# Mutating a minibinder against a Microvirga PH domain-containing protein

Target, a PH domain-containing protein from Microvirga (possibly one domain of it): MGLINKILGQASDLTSDQARQELDGVLLPDEPVEVAFKVVRDLFVFTDRRLILVDKQSLTGRKVEYLIIPYRAITTYSIENAGTFDMDSDLKIWISGRAEPIQKVLKSGANIRGIQAAIASAL

Starting minibinder: DKDSKREKIRALKLGLNILFFQFGDPDDDVDKLIDKFYTALKNGDDSYIKLFEKIIKLIKKAVKKDSKKAQEFINNIEELFKEVLA

In silico complex, binder last:
């Protein structure tokens, strides 16, 4: 196991192999997964070139949406906590050419700091 | 190996940001230093060496001494930087 994989594995909720398995056929053969984060059932997968949001839309996970966000398309992001005793965070990502941001609730227990660091590294 | 070096440089940026966001002091503006470090490294500007040293110094100052996870992460990042310099 190389030093790069050791560093990135320390940050990631999933191994690269686990993330590739979730992304059946979406990744290019020469596209490494750098880090991946799990928020309830959804995945935030960061590759060397794009963010892939995996939205599992059914109870069984059989209906899945893959939202492909090239890093160059990200213009602004924000993370906002909701309420006084609510530990959930509200992530918004603005995409070039779209008026409305992509919005995700980051439930308590999500690696919010890891997700923020990965987005910041992509910009 | 050219591809290996490019991957190491990108992994350094990601690793430093993760280290800072998880263990650093947000008041130290280390994220801005990480951006400058990455730009200098990509452009071959020798200031990247001093920038790296400053980033690590600030992060070490913020990390609690009993955090074995943070100390191991720092060591791995420092080793990777040595490989990039080699």
């Amino acid at each position: 196991m190389g030093l790069i994989n050791k560093i990135l594995g320390q940050a990631s909720d999933l191994t690269s192999d686990q993330a590739r398995q979730e992304l059946d056929g979406v990744l290019l053969p020469d596209e490494p997964v750098e880090v991946a984060f799990k928020v309830v059932r959804d995945l935030f997968v960061f590759t060397d070139r794009r963010l892939i949001l995996v939205d599992k839309q059914s109870l069984t996970g059989r209906k899945v949406e893959y939202l492909i966000i090239p890093y160059r398309a990200i213009t602004t992001y924000s993370i906002e906590n909701a309420g006084t005793f609510d530990m959930d965070s509200d992530l918004k990502i603005w995409i070039s050419g779209r008026a409305e941001p992509i919005q995700k609730v980051l439930k308590s227990g999500a690696n919010i700091r890891g997700i923020q660091a990965a987005i910041a590294s992509a910009l | 190996d050219k591809d290996s070096k490019r991957e190491k440089i990108r992994a350094l940026k990601l690793g430093l940001n993760i280290l800072f966001f998880q263990f650093g002091d947000p008041d130290d503006d280390v994220d801005k230093l990480i951006d400058k470090f990455y730009t200098a490294l990509k452009n071959g500007d020798d200031s990247y060496i001093k920038l790296f040293e400053k980033i690590i110094k600030l992060i070490k100052k913020a990390v609690k001494k009993d955090s074995k996870k943070a100390q191991e992460f720092i060591n791995n990042i420092e080793e990777l930087f040595k490989e990039v310099l080699a």

All structures and binding effects here are inferred by computation, and none is measured.

## Arg10→Tyr and Lys69→Ile

Binder Arg10, in helix 1, forms a salt bridge with target Glu34, lies against Asp48 and hydrogen-bonds to the Thr47 backbone. Binder Lys69, in helix 4, grazes target Gln10. With Arg10→Tyr and Lys69→Ile, the design is predicted to be a far poorer binder than the baseline, here the starting sequence.

No reliable complex emerges. Losing a positive charge beside two acidic residues is a plausible cause, though the two mutations are not separated.

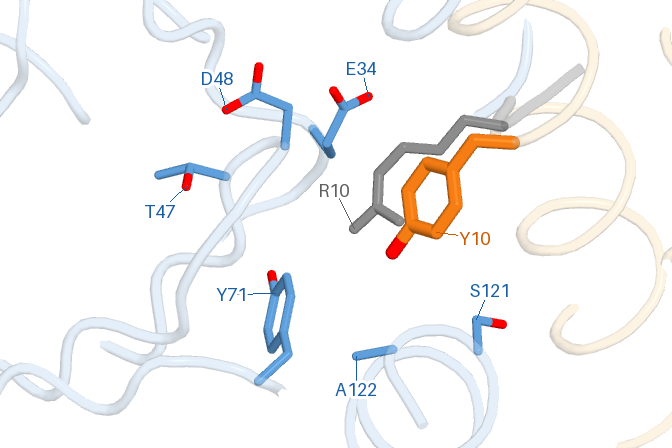
Arg10→Tyr near target Glu34, Thr47 and Asp48, with the old side chain gray, the new one orange and target residues blue. Dashes in these pictures mark polar contacts in a single prediction; some don't hold up in repeat predictions, and the text doesn't count them.

## Arg10→His and Leu80→Gln

Binder Arg10 pairs with target Glu34, while binder Leu80, in helix 4, rests on target Leu3, Ile4 and Ile7. Computed annotation for Arg10→His with Leu80→Gln: strongly affinity-reducing.

The binder's placement becomes uncertain. Histidine is shorter than arginine and mostly uncharged, and glutamine brings a polar amide to a hydrophobic patch, so either could be responsible.

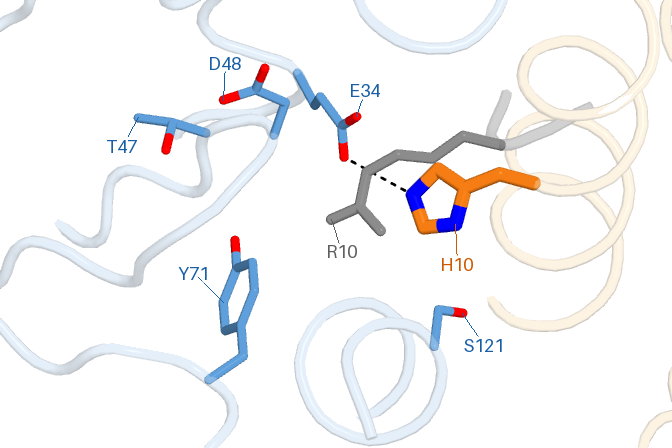
Arg10→His beside target Glu34, Thr47 and Asp48.

## Ile18→Thr and Gln22→Glu

In binder helix 1, Ile18 contacts target Ala11 and Ala117, and binder Gln22 brushes target Asn111 and Arg113. The variant carrying Ile18→Thr and Gln22→Glu is predicted to bind much less tightly than the baseline.

There is no dependable pose to inspect. One mutation reduces hydrophobic surface and the other adds a negative charge, but this design cannot show which matters.

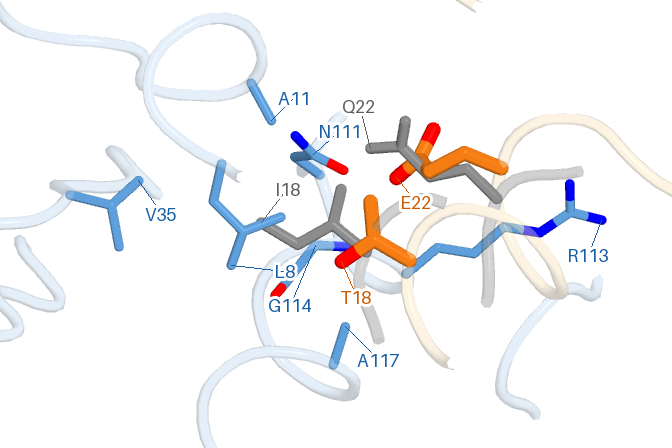
Ile18→Thr and Gln22→Glu with target Ala11, Asn111, Arg113 and Ala117.

## Asn17→Gln

Binder Asn17, in helix 1, lies on target Ala117 and hydrogen-bonds to Ser121. The call for Asn17→Gln: predicted binding is sharply down.

The model finds no convincing way to seat the binder. An extra methylene may carry the amide past its hydrogen-bond partner, leaving a flexible polar group where the two helices meet.

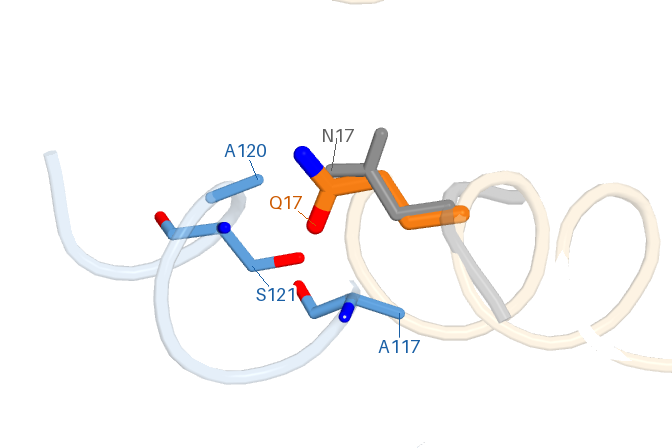
Asn17→Gln, laid onto the baseline pose, with target Ala117, Ala120 and Ser121.

## Arg10→Lys

Binder Arg10 reaches target Glu34, Thr47 and Asp48. Modelled binding under Arg10→Lys is severely impaired.

No trustworthy pose remains, although lysine keeps the charge. The site probably depends on arginine's reach and its flat guanidinium group, which can donate hydrogen bonds in several directions.

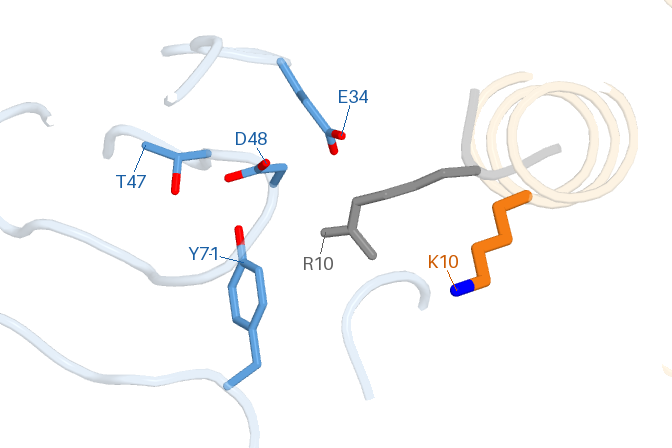
Arg10→Lys with target Glu34, Thr47, Asp48 and Tyr71.

## Asn17→Phe

Binder Asn17 touches target Ala117 and shares a hydrogen bond with Ser121. Asn17→Phe gives a predicted better binder than the baseline and is carried forward.

The ring spreads across target Ala117, Ala120 and Ser121, whose small side chains plausibly offer a shallow platform that repays the lost hydrogen bond. Binder Gln22 also gains a hydrogen bond to target Asn111. Binder Arg10 and Leu14 lose their packing against target Glu34, and the hydrogen bond to target Thr47 disappears.

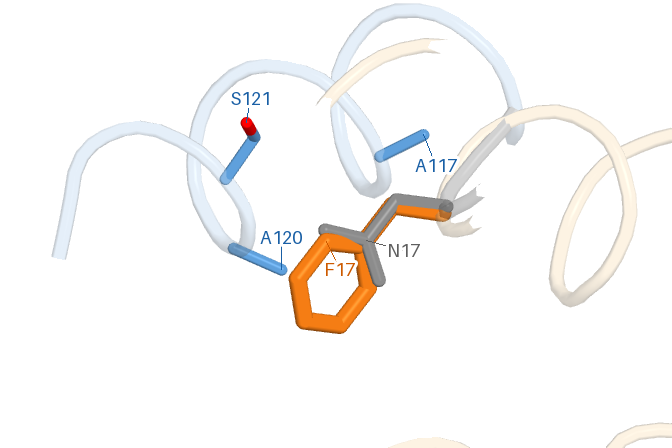
Asn17→Phe with target Ala117, Ala120 and Ser121.

## Phe73→Leu

Binder Phe73, in helix 4, leans on target Ile7 and Gln10. Computed annotation for Phe73→Leu: affinity-neutral, so the baseline stays.

Leucine reaches the same residues, suggesting that an aliphatic side chain suffices here. Elsewhere, a new backbone hydrogen bond links binder Lys69 and target Gln10, while packing with target Leu8 and Arg113 is lost.

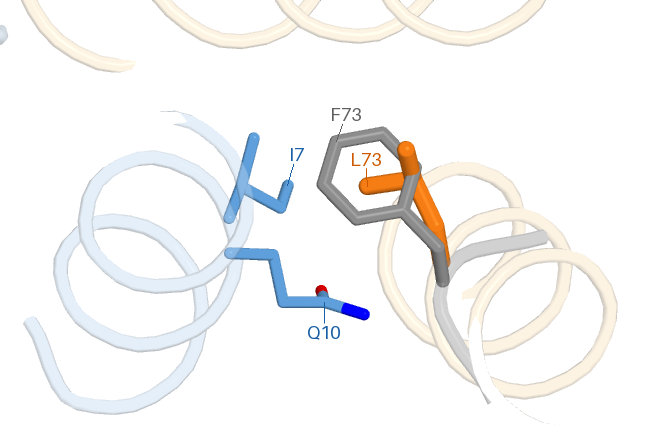
Phe73→Leu beside target Ile7 and Gln10.

## Ile18→Ala

Binder Ile18 spans target Ala11 and Ala117. The Ile18→Ala variant is expected to bind far less tightly than the baseline.

The complex is no longer well defined. With small target residues opposite, a lone methyl group probably leaves a gap in the interface.

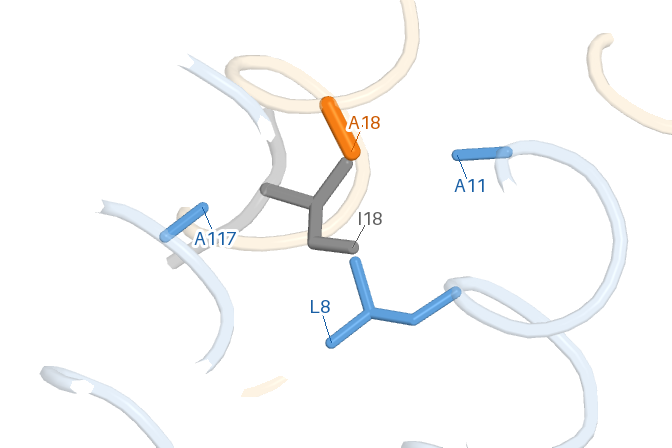
Ile18→Ala with target Leu8, Ala11 and Ala117.

## Leu14→Tyr

Binder Leu14, in helix 1, nestles among target Leu8, Val35, Ala118 and Ser121. The call for Leu14→Tyr: computed binding is steeply down.

Tyrosine keeps these neighbors except Val35, and binder Gln22 loses its hydrogen bond to target Asn111. The rigid ring may be too large for this mostly hydrophobic recess.

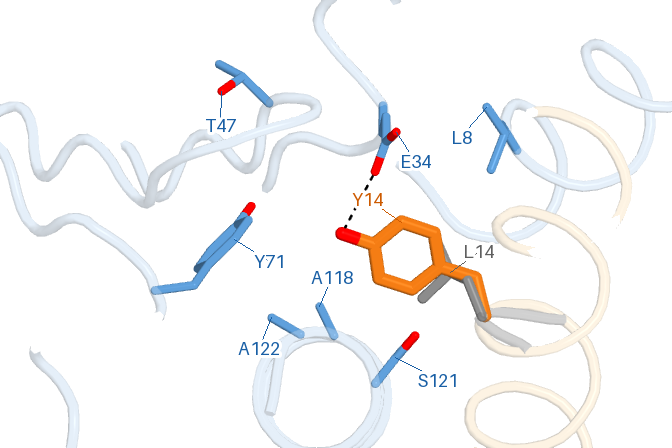
Leu14→Tyr amid target Leu8, Glu34, Ala118 and Ser121.

## Glu83→Asp

Binder Glu83, near the end of helix 4, only skims target Leu3. Predicted binding under Glu83→Asp is preserved, and the baseline is unchanged.

Aspartate makes no lasting contact, and a backbone hydrogen bond between binder Phe21 and target Arg113 drops out. Shortening a peripheral side chain while keeping its charge appears to cost little.

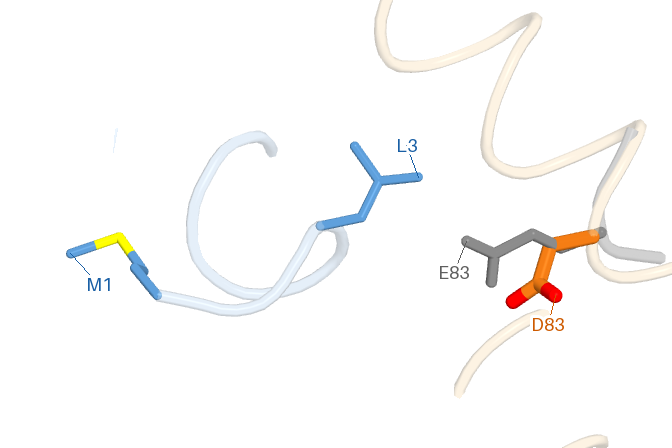
Glu83→Asp near target Met1 and Leu3.

## Phe17→His and Glu72→Asn

Binder Phe17 covers target Ala117, Ala120 and Ser121, and binder Glu72, in helix 4, just reaches target Gln10. With Phe17→His and Glu72→Asn, the binder is predicted to be on par with the baseline, and neither mutation is kept.

Histidine covers the same patch, which suggests that a flat ring suits it even when partly polar. Binder Asn72 has no stable partner, and binder Asn76 loses its hydrogen bond to target Gln10.

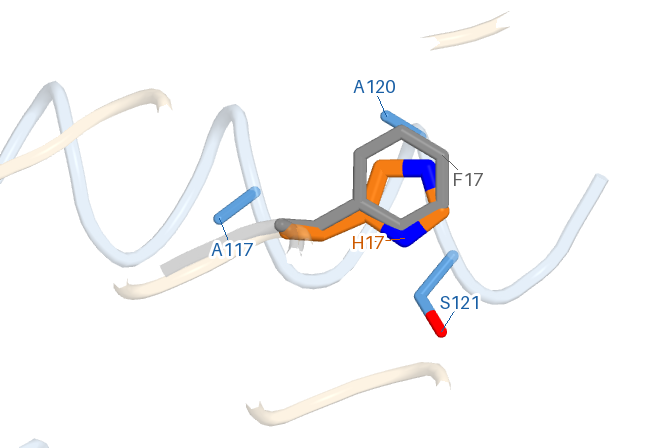
Phe17→His with target Ala117, Ala120 and Ser121.

## Ala11→Ser

The binder's own Ala11, in helix 1, meets target Ile4. Computed annotation for Ala11→Ser: affinity-neutral, so alanine stays.

Serine retains that contact, probably because it is similarly small, and binder Glu7 joins it. Target Gln10 trades a hydrogen bond with binder Asn76 for one with binder Lys69, and the backbone bond to target Arg113 is lost.

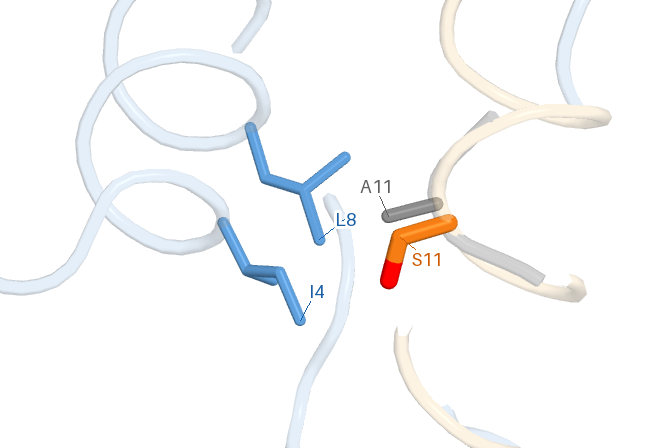
Binder Ala11→Ser beside target Ile4 and Leu8.

## Leu14→Phe

Binder Leu14 fills the space bounded by target Leu8, Val35, Ala118 and Ser121. The Leu14→Phe variant is modelled as binding much less tightly than the baseline.

Phenylalanine keeps all of these and adds target Ala11, Ala117 and a backbone hydrogen bond with Ser121, so the contacts do not explain the drop. Together with the tyrosine result, it suggests that aromatic bulk strains the fit.

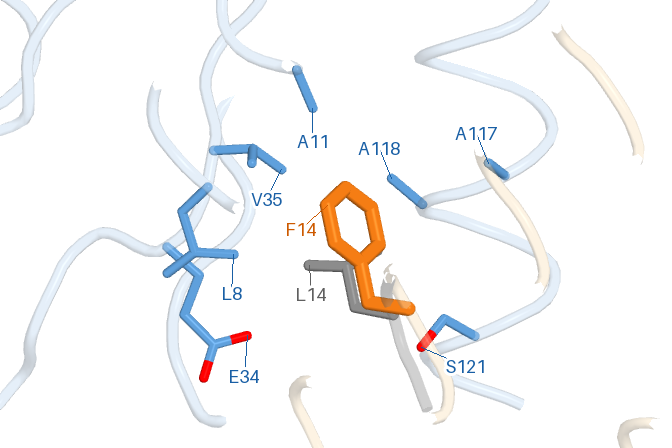
Leu14→Phe among target Leu8, Ala11, Val35, Ala117, Ala118 and Ser121.

## Lys13→Asn and Phe21→Leu

In helix 1, binder Lys13 hydrogen-bonds to the backbone of target Ser121. Binder Phe21 lies across target Arg113, Gln116, Ala117 and Ala120. The call for Lys13→Asn with Phe21→Leu: predicted binding is far down.

Asparagine holds no steady contact, and leucine retains only target Arg113. Binder Arg10 and Leu14 lose some packing too. The smaller side chains may loosen helix 1 along its length, although their shares of the loss are unknown.

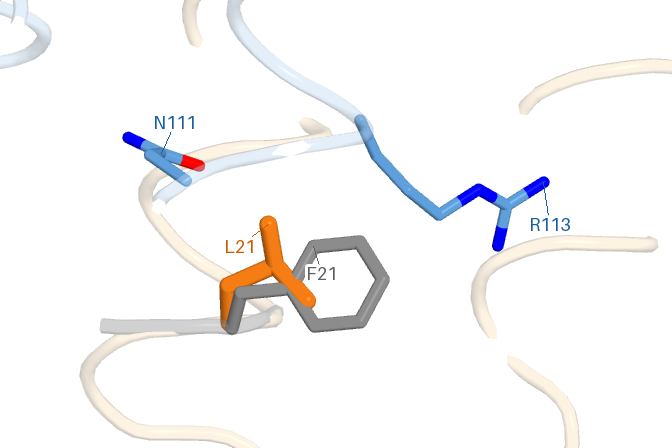
Phe21→Leu, with the old binder laid onto the new pose, near target Asn111 and Arg113.

## Lys13→Pro and Asn76→Gln

Binder Lys13 engages target Ser121. Binder Asn76, in helix 4, sits against target Leu3, Lys6 and Ile7 and hydrogen-bonds to Gln10. Expected binding under Lys13→Pro and Asn76→Gln is heavily impaired.

The binder cannot be placed reliably. Proline may distort helix 1 because it lacks a backbone amide hydrogen, and the longer glutamine may also fit poorly.

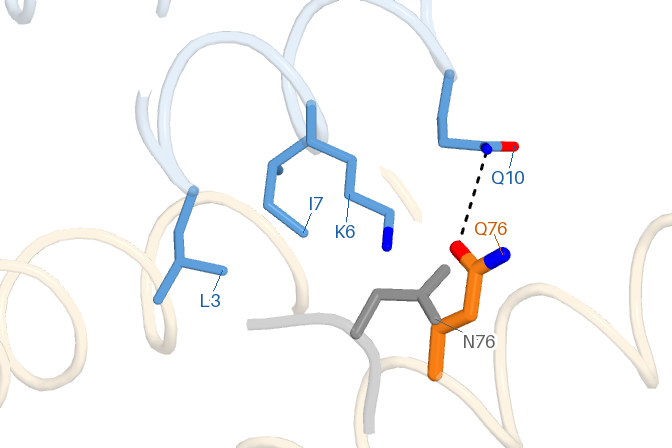
Asn76→Gln with target Leu3, Lys6, Ile7 and Gln10.

## Ile18→Thr

Binder Ile18 still contacts target Ala11 and Ala117. Ile18→Thr alone yields a predicted better binder and becomes the new baseline.

Threonine touches only target Ala11, and binder Leu14 shifts onto that residue from target Leu8. Hydrogen bonds to target Asn111 and Arg113 vanish, so the contacts do not clearly explain the gain. Threonine shares isoleucine's β-branch and may fill space that alanine leaves empty. Its earlier setback could reflect the accompanying Gln22→Glu or the absence of binder Phe17.

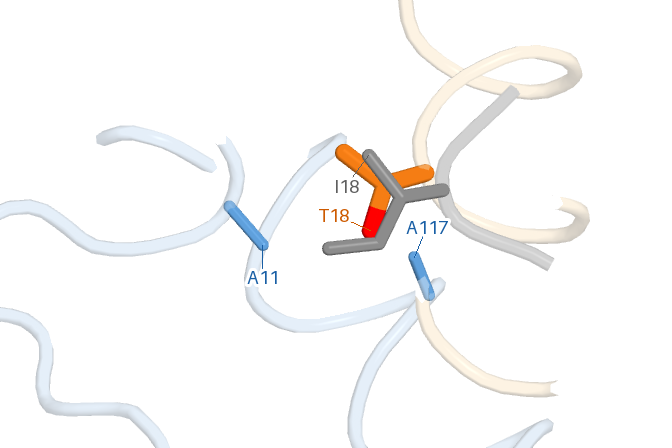
Ile18→Thr with target Ala11 and Ala117.

## Asp3→His and Glu72→Lys

Binder Asp3, in the N-terminal loop, touches target Ile4, and binder Glu72 grazes target Gln10. Computed annotation for Asp3→His with Glu72→Lys: affinity-reducing.

Histidine moves to target Leu3, and lysine finds no steady partner. Binder Arg6 gains a salt bridge with target Asp48, but binder Leu14 and Thr18 leave target Ala11, and binder Phe21 leaves target Arg113. Helix 1 seems to settle less favorably, which could stem from either mutation.

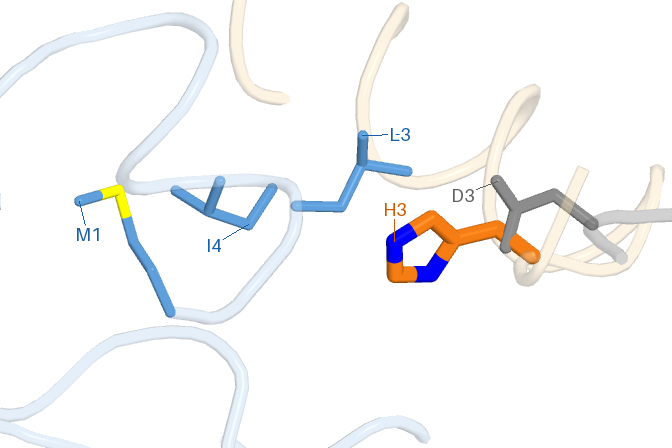
Asp3→His near target Met1, Leu3 and Ile4.

## Asp1→Ser and Ile77→Val

Binder Asp1, at the chain's tip, has no persistent target contact, while binder Ile77, in helix 4, rests on target Ile7. The variant with Asp1→Ser and Ile77→Val is predicted to bind more tightly than the baseline, and both mutations are kept.

Serine stays free, and valine still meets target Ile7. Binder Glu83 now packs against target Leu3, while binder Leu14 and Leu80 lose target Val35 and Ile4, respectively. The smaller valine may let helix 4 sit more comfortably, but neither mutation is tested alone.

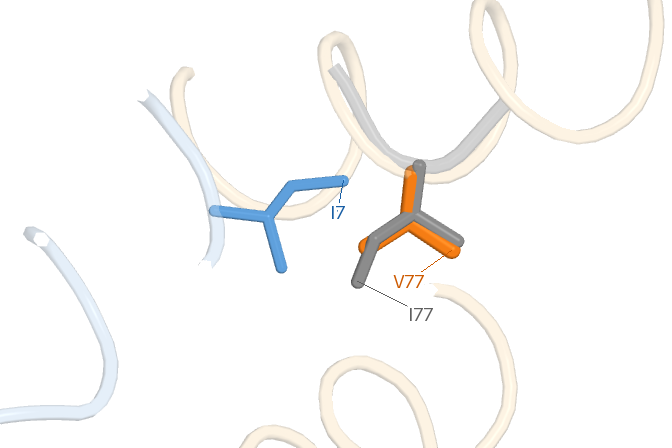
Ile77→Val beside target Ile7.

## The design with Asp1→Ser, Asn17→Phe, Ile18→Thr and Ile77→Val

Best design overall: SKDSKREKIRALKLGLFTLFFQFGDPDDDVDKLIDKFYTALKNGDDSYIKLFEKIIKLIKKAVKKDSKKAQEFINNVEELFKEVLA

It is predicted to bind far better than the start, and its interface is modelled with confidence.

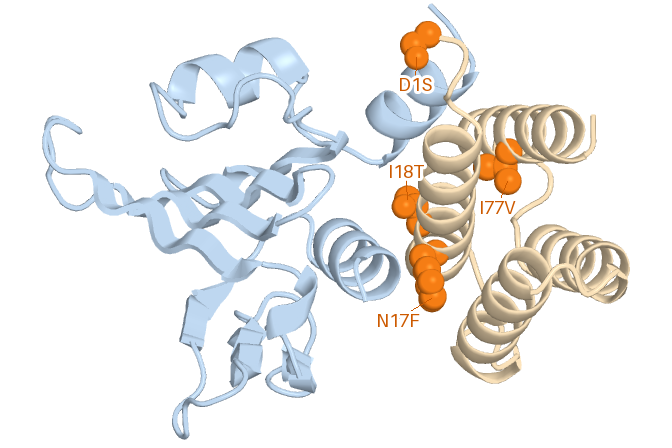
The final complex, with the target pale blue, the binder pale orange and side chains that differ from the start as orange spheres.

The predictions favor a binder that grips this target with two helices. On helix 1, they call for arginine at position 10, facing target Glu34 and Asp48, and leucine at 14, against target Ala118 and Ser121. A flat ring suits position 17, over target Ala117 and Ala120, and threonine does best at 18 when binder Phe17 is present. Small residues serve at 11. Binder Lys13 and Phe21 are worth keeping, though they are changed only in double mutants.

On helix 4, the favored design sets hydrophobic side chains at 73, 77 and 80, with binder Asn76, against the target helix bearing Leu3, Ile7 and Gln10. Position 73 accepts phenylalanine or leucine, and 83 accepts either acidic residue.

The predictions argue against replacing binder Arg10, even with lysine, and against aromatic rings at 14, glutamine at 17, alanine at 18 and probably proline within helix 1.